# A minibinder against cytochrome C from Hydrogenimonas

The target is cytochrome C from Hydrogenimonas, possibly a single domain of the protein, and the binder is a helical minibinder of 69 residues.

Target sequence: MKKIVLTMLIMTGLLCAESYTKADRIKDMHKMAGGMKLIQNGFLYRCPEHSCLIDGAERILGVVKTLETQEMKDFLPEDQKYAYKFGQKSARMIELYAKDLIDSAKSNNMDDALEDYNQILRQCASCHLRLRK

Starting binder sequence: GSKRSRKELLKLQKDEMKDYADDDDEMKKIYDRMVEAAAAASKDDDDDDALVEVIADYFQQMFEIMASQ

Predicted structure:
Amino acid sequence: MKKIVLTMLIMTGLLCAESYTKADRIKDMHKMAGGMKLIQNGFLYRCPEHSCLIDGAERILGVVKTLETQEMKDFLPEDQKYAYKFGQKSARMIELYAKDLIDSAKSNNMDDALEDYNQILRQCASCHLRLRK
Amino acid sequence: GSKRSRKELLKLQKDEMKDYADDDDEMKKIYDRMVEAAAAASKDDDDDDALVEVIADYFQQMFEIMASQ
């Protein structure tokens, strides 16, 4: 009885410690999209004092750390180990550009902010339009 | 910092997004509609609000498509 209970706790613990699902990924991608829409509206001057650039980039930063650790097997080619590492590196690059975008917006350096945004867009496209299954 | 005109912004963003239009059929459809709508909006002299709405609609559609993939 004690051995069975310990085995069940280990197996239950392993199952509870899994997993990043397709639904989790899509929910996080909608959060990323919300951030990107805010940034885009900021460049269209639909927000006061660059607030949408900063708020949108901060929303991206709130999600992107999760993406840096996920293999996203429902989305990326399963037979290519480098695809998972590429996706995680792309998330890291998005994090760095989003931080730079915030700094550029706060410094009123709008040309640098636009370039930071374009670099984030390139990372989105590399996974969503070129690498995904 | 300097403020770009809305027409300059549209040109820069169309150039940046052109490369992605051929990578996916759905992306091409929304890009082509954006280009057509932007041309129609440009016929009204100095009315940048129509161009802003065309650009905003395009990016909103693009991000919703990506997020659902």

Every structure and binding outcome described here is a computed prediction, and none is a measurement.

The starting design rests mainly on its first and third helices. Along the first, binder R4 forms a salt bridge with target D111, L9 lies against target F43 and L44, E16 pairs with target R122, and Y20 and D23 reach target L129 and R130. Along the third, binder V52 and I55 meet target L44, and F63 sits among target A33, M36, K37 and L121. The terminal binder residue, Q69, hydrogen bonds to target R25, H128 and R132.

Each variant is made from the running best, initially this design, and compared with it.

## G1R+Q13G+F63E+A67Q

Binder G1 makes a backbone hydrogen bond with target N108, and Q13 bonds to target Q40. In the third helix, F63 lies against target A33, M36, K37 and L121, and A67 against target M29 and H30.

If these changes are made, the binder is predicted to bind far worse, and no reliable placement emerges. A carboxylate in the largely nonpolar site of F63 is a plausible cause, as is a helix-weakening glycine, but the effects cannot be separated.

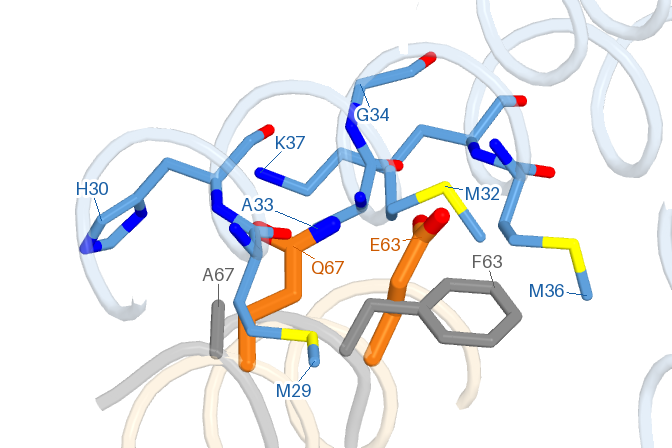
F63E and A67Q laid onto the earlier pose near target M29, H30, A33, M36 and K37, with old side chains gray, new ones orange and target residues blue. In every panel, a dashed line is a polar contact in that particular model; some don't hold up in repeat predictions, and the text doesn't count them.

## S2D+F59L+M62R+M66V

Binder S2 and M62 only graze target M110 and L121, respectively. F59 rests against target Q40, while M66 touches target H128 and L129 and makes a backbone hydrogen bond to the histidine.

The combination appears to hurt predicted binding severely, leaving the binder without a trustworthy pose. A charge beside target L121 and smaller side chains at 59 and 66 may together spoil the fit of the third helix.

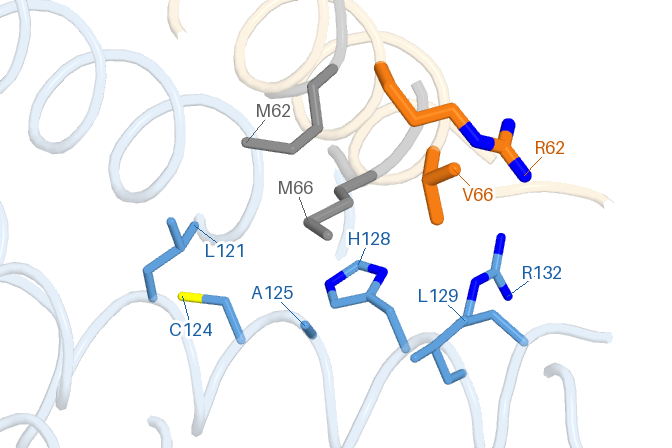
M66V and M62R near target L121, C124, H128 and L129.

## L12H+Y20R+F59Q+A67L

Binder L12 brushes target L114, and Y20 spreads across target R122, A125, L129 and R130. F59 meets target Q40, and A67 meets target M29 and H30.

Carrying these changes, the binder is expected to interact far more weakly than the running best, and its position is uncertain. Two aromatic contacts are replaced, and R20 would bring positive charge near two target arginines, though no single cause is established.

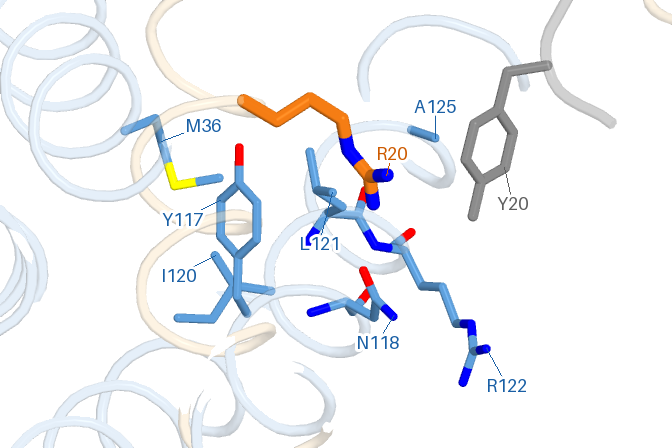
Y20R laid onto the earlier pose, with target L121, R122 and A125.

## F59W

The ring of binder F59, which lies against target Q40, is enlarged to an indole.

The result is a large loss in predicted affinity. W59 keeps Q40 and also reaches target L121, but binder K3 loses target Y45 and binder Y20 loses target R122. The bulkier ring may disturb the seating of the first helix, so that a local gain is paid for elsewhere.

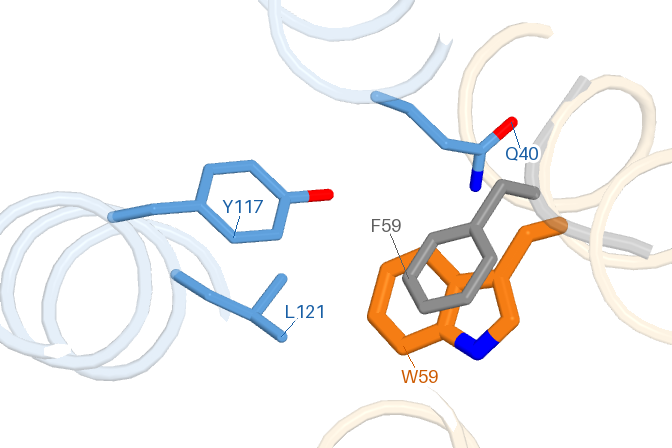
F59W with target Q40, Y117 and L121.

## Q60N

Binder Q60, in the third helix, touches target K37. Asparagine keeps the amide on a side chain one methylene shorter.

In this variant, modelled recognition of the target is better, and Q60N is carried forward in the new running best. N60 retains K37 and adds a hydrogen bond to target Q40. Binder R6 and E8 now meet target L44 and L114, respectively, while binder Y20, D23 and M27 give up some contacts. The shorter side chain may let the helices settle more favorably.

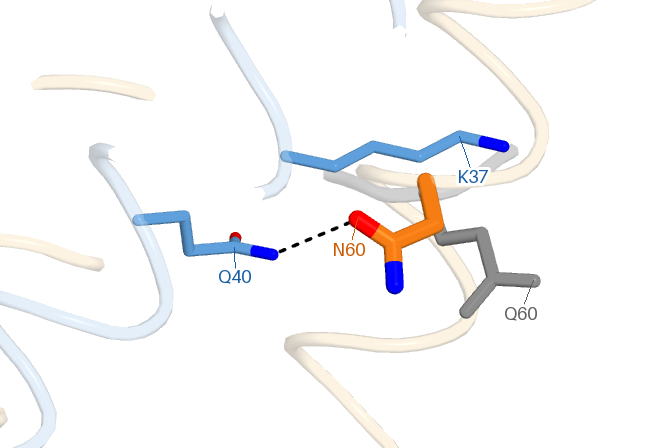
Q60N with target K37 and Q40.

## S2K

Binder S2, at the start of the first helix, has no consistent contact with the target in the running best.

Lysine here probably makes no real difference to predicted affinity, and it is not kept. K2 only skims target M110 and D111. An exposed, flexible lysine likely gains little from being near a carboxylate without pairing with it.

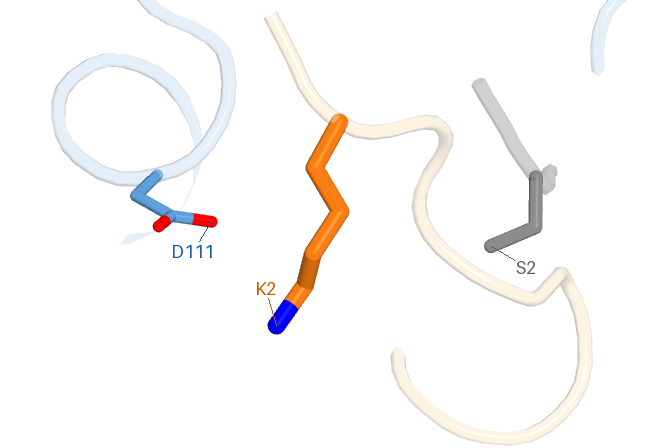
S2K near target D111, with the old binder laid onto the new pose.

## R6K

Binder R6 lies against target L44 and Y45. Lysine preserves its positive charge but lacks the flat guanidinium group.

With this change, the binder is predicted to bind far worse. K6 still touches both residues, although binder E8, L9 and E16 lose target L114, Q40 and L121, respectively. The local contacts do not explain so large a drop from so conservative a change.

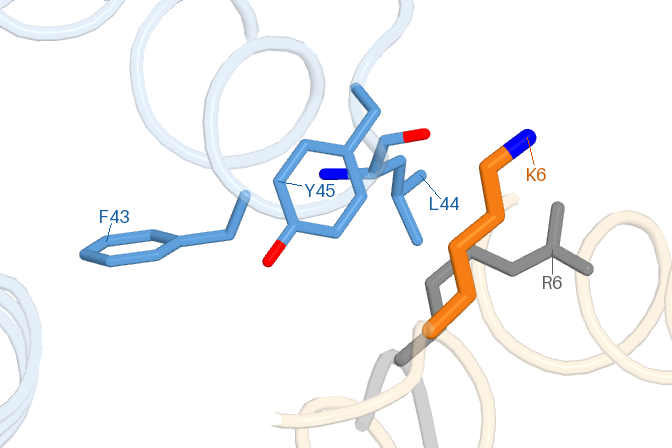
R6K with target F43, L44 and Y45.

## N60P

Binder N60 touches target K37 and hydrogen bonds to target Q40. Proline has neither a side-chain amide nor a backbone NH.

The change looks neutral for predicted binding, and N60 stays. P60 keeps K37, while binder I55 gains a backbone hydrogen bond to target Q40 and lies against target L44. The N60 hydrogen bond thus seems dispensable, and compactness may be what the two residues usefully share.

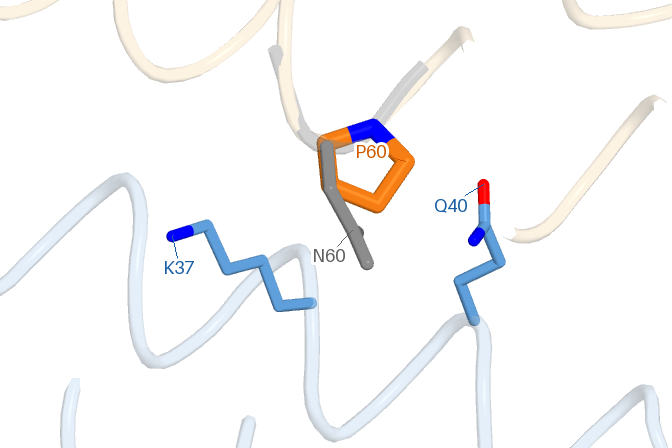
N60P with target K37 and Q40.

## R6D

Binder R6, against target L44 and Y45, is here replaced by a short residue of opposite charge.

Carrying R6D, the binder forms a modelled interaction that roughly matches that of the running best, which is retained. D6 touches only L44, and binder G1 gains a backbone hydrogen bond to the same residue. Since aspartate is tolerated and lysine is not, positive charge does not appear to be what this position needs.

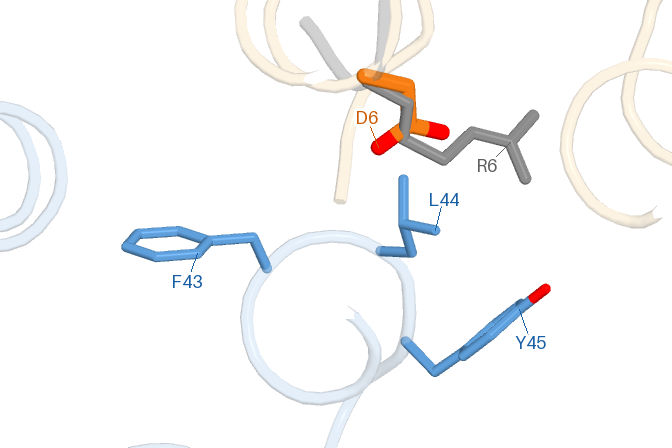
R6D with target F43, L44 and Y45.

## E16D

Binder E16, in the first helix, lies along target L121 and R122 and forms a salt bridge with the arginine.

Shortening it gives a loss in predicted affinity. D16 keeps the salt bridge but no longer lies against either side chain. The extra methylene of glutamate probably supplies useful nonpolar contact, and aspartate is also less suited to a helix.

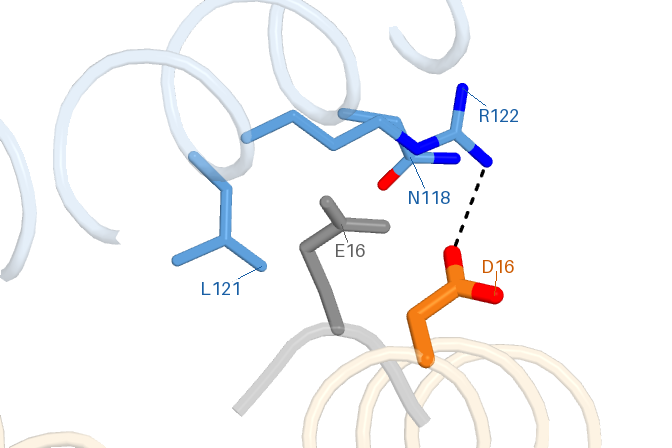
E16D with target N118, L121 and R122.

## R4E+L9M+E16R+A67R

Binder R4 pairs with target D111, bonds through backbone to target Y45, and touches target M110 and L114. L9 sits among target Q40, F43, L44 and Y117, E16 pairs with target R122, and A67 meets target M29 and H30.

Modelled recognition is far poorer, and the binder shifts. E4 and R67 hold no lasting contact, M9 moves to target Y45 and L114, and R16 pairs with target E115. Reversing the binder's charge in two salt bridges may drive the shift, although none of these changes is tried alone.

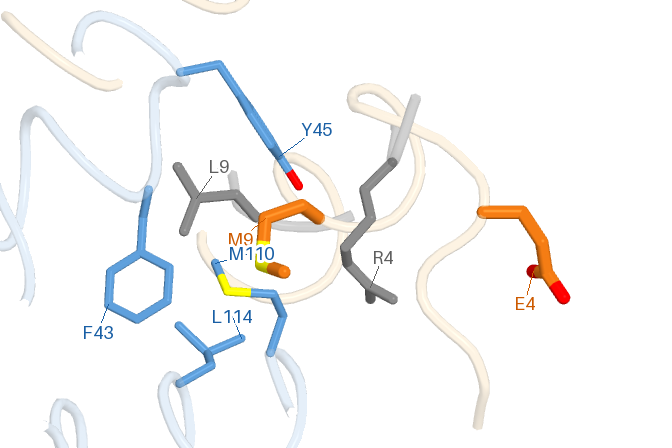
L9M and R4E near target F43, Y45, M110 and L114, with the old binder laid onto the new pose.

## K3S+M66L+A67E+Q69D

Binder K3 touches target Y45. At the other end, M66 rests on target C124 and H128, A67 meets target M29 and H30, and Q69 hydrogen bonds to target R25, H128 and R132.

The likely outcome is a large loss in computed affinity. The pose moves and S3 lets go of the target. L66 touches target H128 and L129, E67 bonds to target H30, and D69 pairs with target R25. These polar gains may not repay the lost bonds of Q69 and the contacts shed along the first helix.

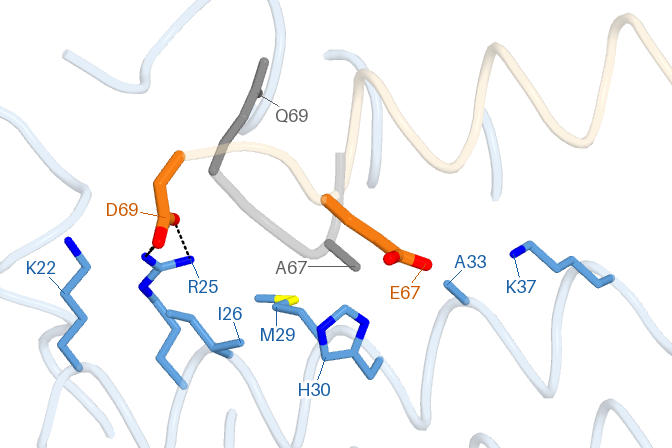
A67E and Q69D near target R25, M29, H30 and A33.

## N60M

Binder N60, which touches target K37 and bonds to target Q40, becomes a longer, nonpolar residue.

With methionine here, the binder is predicted to bind far worse. M60 lies against both residues without a hydrogen bond, and binder R4, E8 and L9 lose contacts. Proline also lacks that bond yet is tolerated, so length is the likelier problem. Both long residues, glutamine and methionine, fare worse than the compact pair.

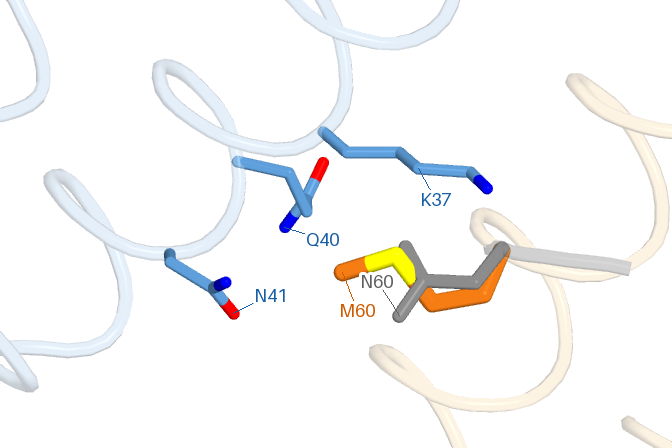
N60M with target K37, Q40 and N41.

## L9E

Binder L9 occupies a mostly hydrophobic patch formed by target Q40, F43, L44 and Y117.

Glutamate appears to hurt predicted binding. E9 loses all of these partners and touches only target L114. A carboxylate is costly to strip of water, and this patch offers no positive charge in return, which probably explains the loss.

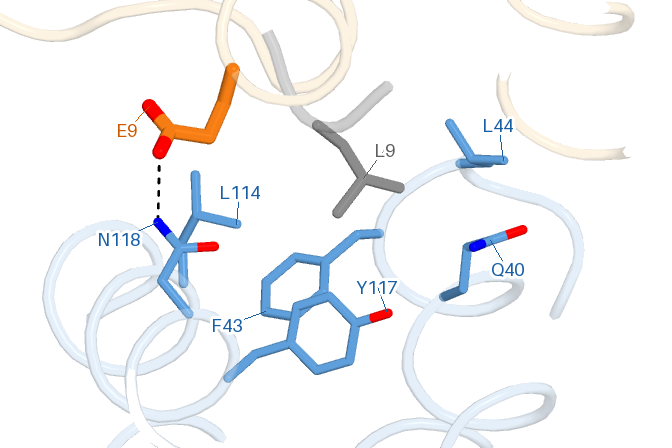
L9E with target Q40, F43, L44, L114 and Y117.

## Q13R

Binder Q13, in the first helix, hydrogen bonds to target Q40 and Y117 and lies against target Y117 and L121.

Carrying Q13R, the binder is expected to interact more weakly than the running best. R13 keeps both hydrogen bonds but loses L121. The site may suit a neutral amide better than a longer, charged group, even when the bonding partners are unchanged.

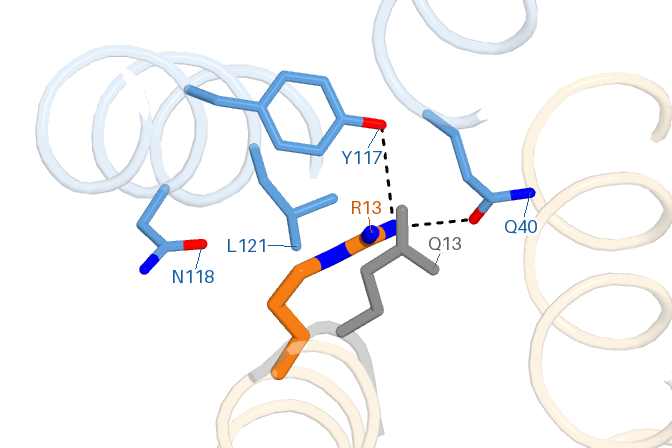
Q13R with target Q40, Y117 and L121.

## K3E+L12E+Q13L+A56V

Binder K3 touches target Y45, and L12 rests against target L114 and N118. Q13 bonds to target Q40 and Y117, while the backbone of A56 bonds to target Q40.

The variant shows a loss in predicted affinity. E3 disengages, E12 keeps only target L114, L13 touches target Y117 without hydrogen bonding, and V56 merely brushes target Q40 and L44. Weaker bonding around Q40 is one plausible contributor among the combined changes.

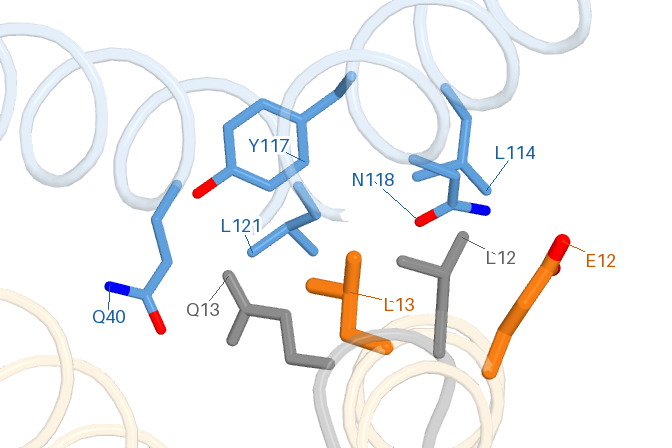
Q13L and L12E near target Q40, L114, Y117 and N118.

## M66T

Binder M66, near the end of the third helix, lies against target C124 and H128.

In the threonine variant, modelled recognition is poorer. T66 keeps H128 and makes a backbone hydrogen bond to it, but loses C124. The long, flexible methionine probably reaches a surface that a short, branched residue cannot. Valine and leucine also appear here in weaker variants, though only alongside other changes.

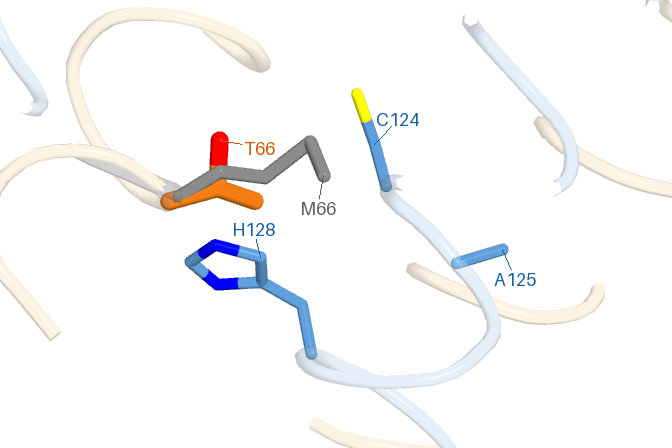
M66T with target C124, A125 and H128.

## S2K+S5I+E8S+D23E

All of these changes fall in the first helix. Binder S2 and S5 make no regular contact with the target, E8 touches target L114, and D23 touches target L129.

The combination probably brings a gain in predicted affinity, and it is carried forward as the running best. I5 nestles among target F43, Y45, M110 and L114. K2 reaches target Y45, S8 only grazes target L114, and E23 keeps target L129. Filling a hydrophobic patch with isoleucine is an attractive explanation, especially as S2K alone is neutral, but no variant isolates S5I.

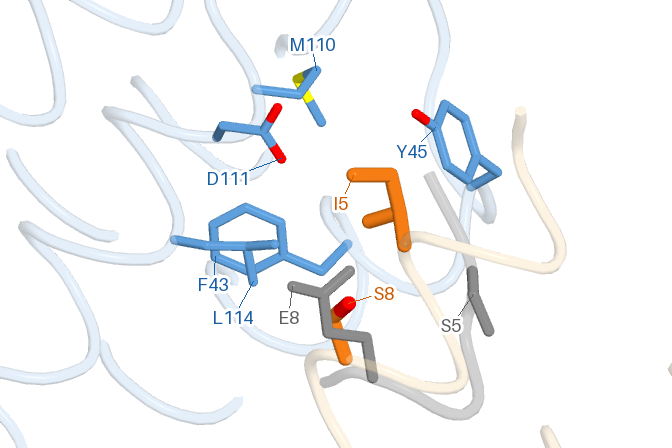
S5I and E8S near target F43, Y45, M110 and L114.

## R4K+K14R+E16V+D19E

Binder R4 pairs with target D111, and E16 pairs with target R122 while also touching target N118 and L121. K14 has no stable contact, and D19 skims target L129.

If these changes are made, the binder is predicted to bind worse. K4 and R14 hold no contact, V16 keeps only target L121, and E19 brushes target L129 and R130. Both salt bridges disappear, along with the bond from binder Q13 to target Q40, and these losses plausibly share the blame.

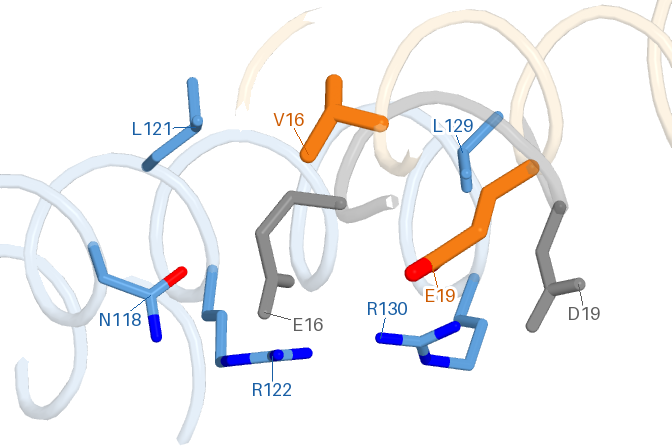
E16V and D19E near target L121, R122, L129 and R130.

## The final design

The best design overall carries S2K+S5I+E8S+D23E+Q60N. It is predicted to bind far better than the starting design, and its interface is modelled with confidence.

Final binder sequence: GKKRIRKSLLKLQKDEMKDYADEDDEMKKIYDRMVEAAAAASKDDDDDDALVEVIADYFNQMFEIMASQ

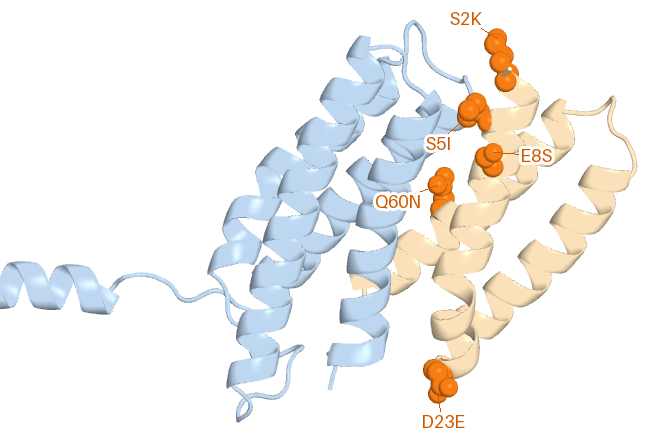
The final complex, with the target pale blue, the binder pale orange and the side chains that differ from the start as orange spheres.

## What the target asks of a binder

The predictions favor hydrophobic side chains over the patch formed by target F43, L44, Y45, M110, L114 and Y117. Binder I5, L9 and L12 cover it, with direct evidence only for L9. Further along the helix, they favor glutamine at 13, bonding to target Q40 and Y117, and glutamate at 16, long enough both to pair with target R122 and to lie against target L121.

In the third helix, they favor phenylalanine over tryptophan at 59, a compact residue at 60 beside target K37 and Q40, and methionine at 66 against target C124 and H128. Binder R4, Y20, F63, A67 and Q69 are prudent to keep, although each is changed only in combination.

The predictions argue against a negative charge at 9, arginine at 13, aspartate at 16, long side chains at 60 and threonine at 66. Lysine at 6 is also disfavored, for reasons that remain unclear. A change that preserves a charge or adds a contact can still weaken modelled binding, so each is best judged by how both helices sit afterward.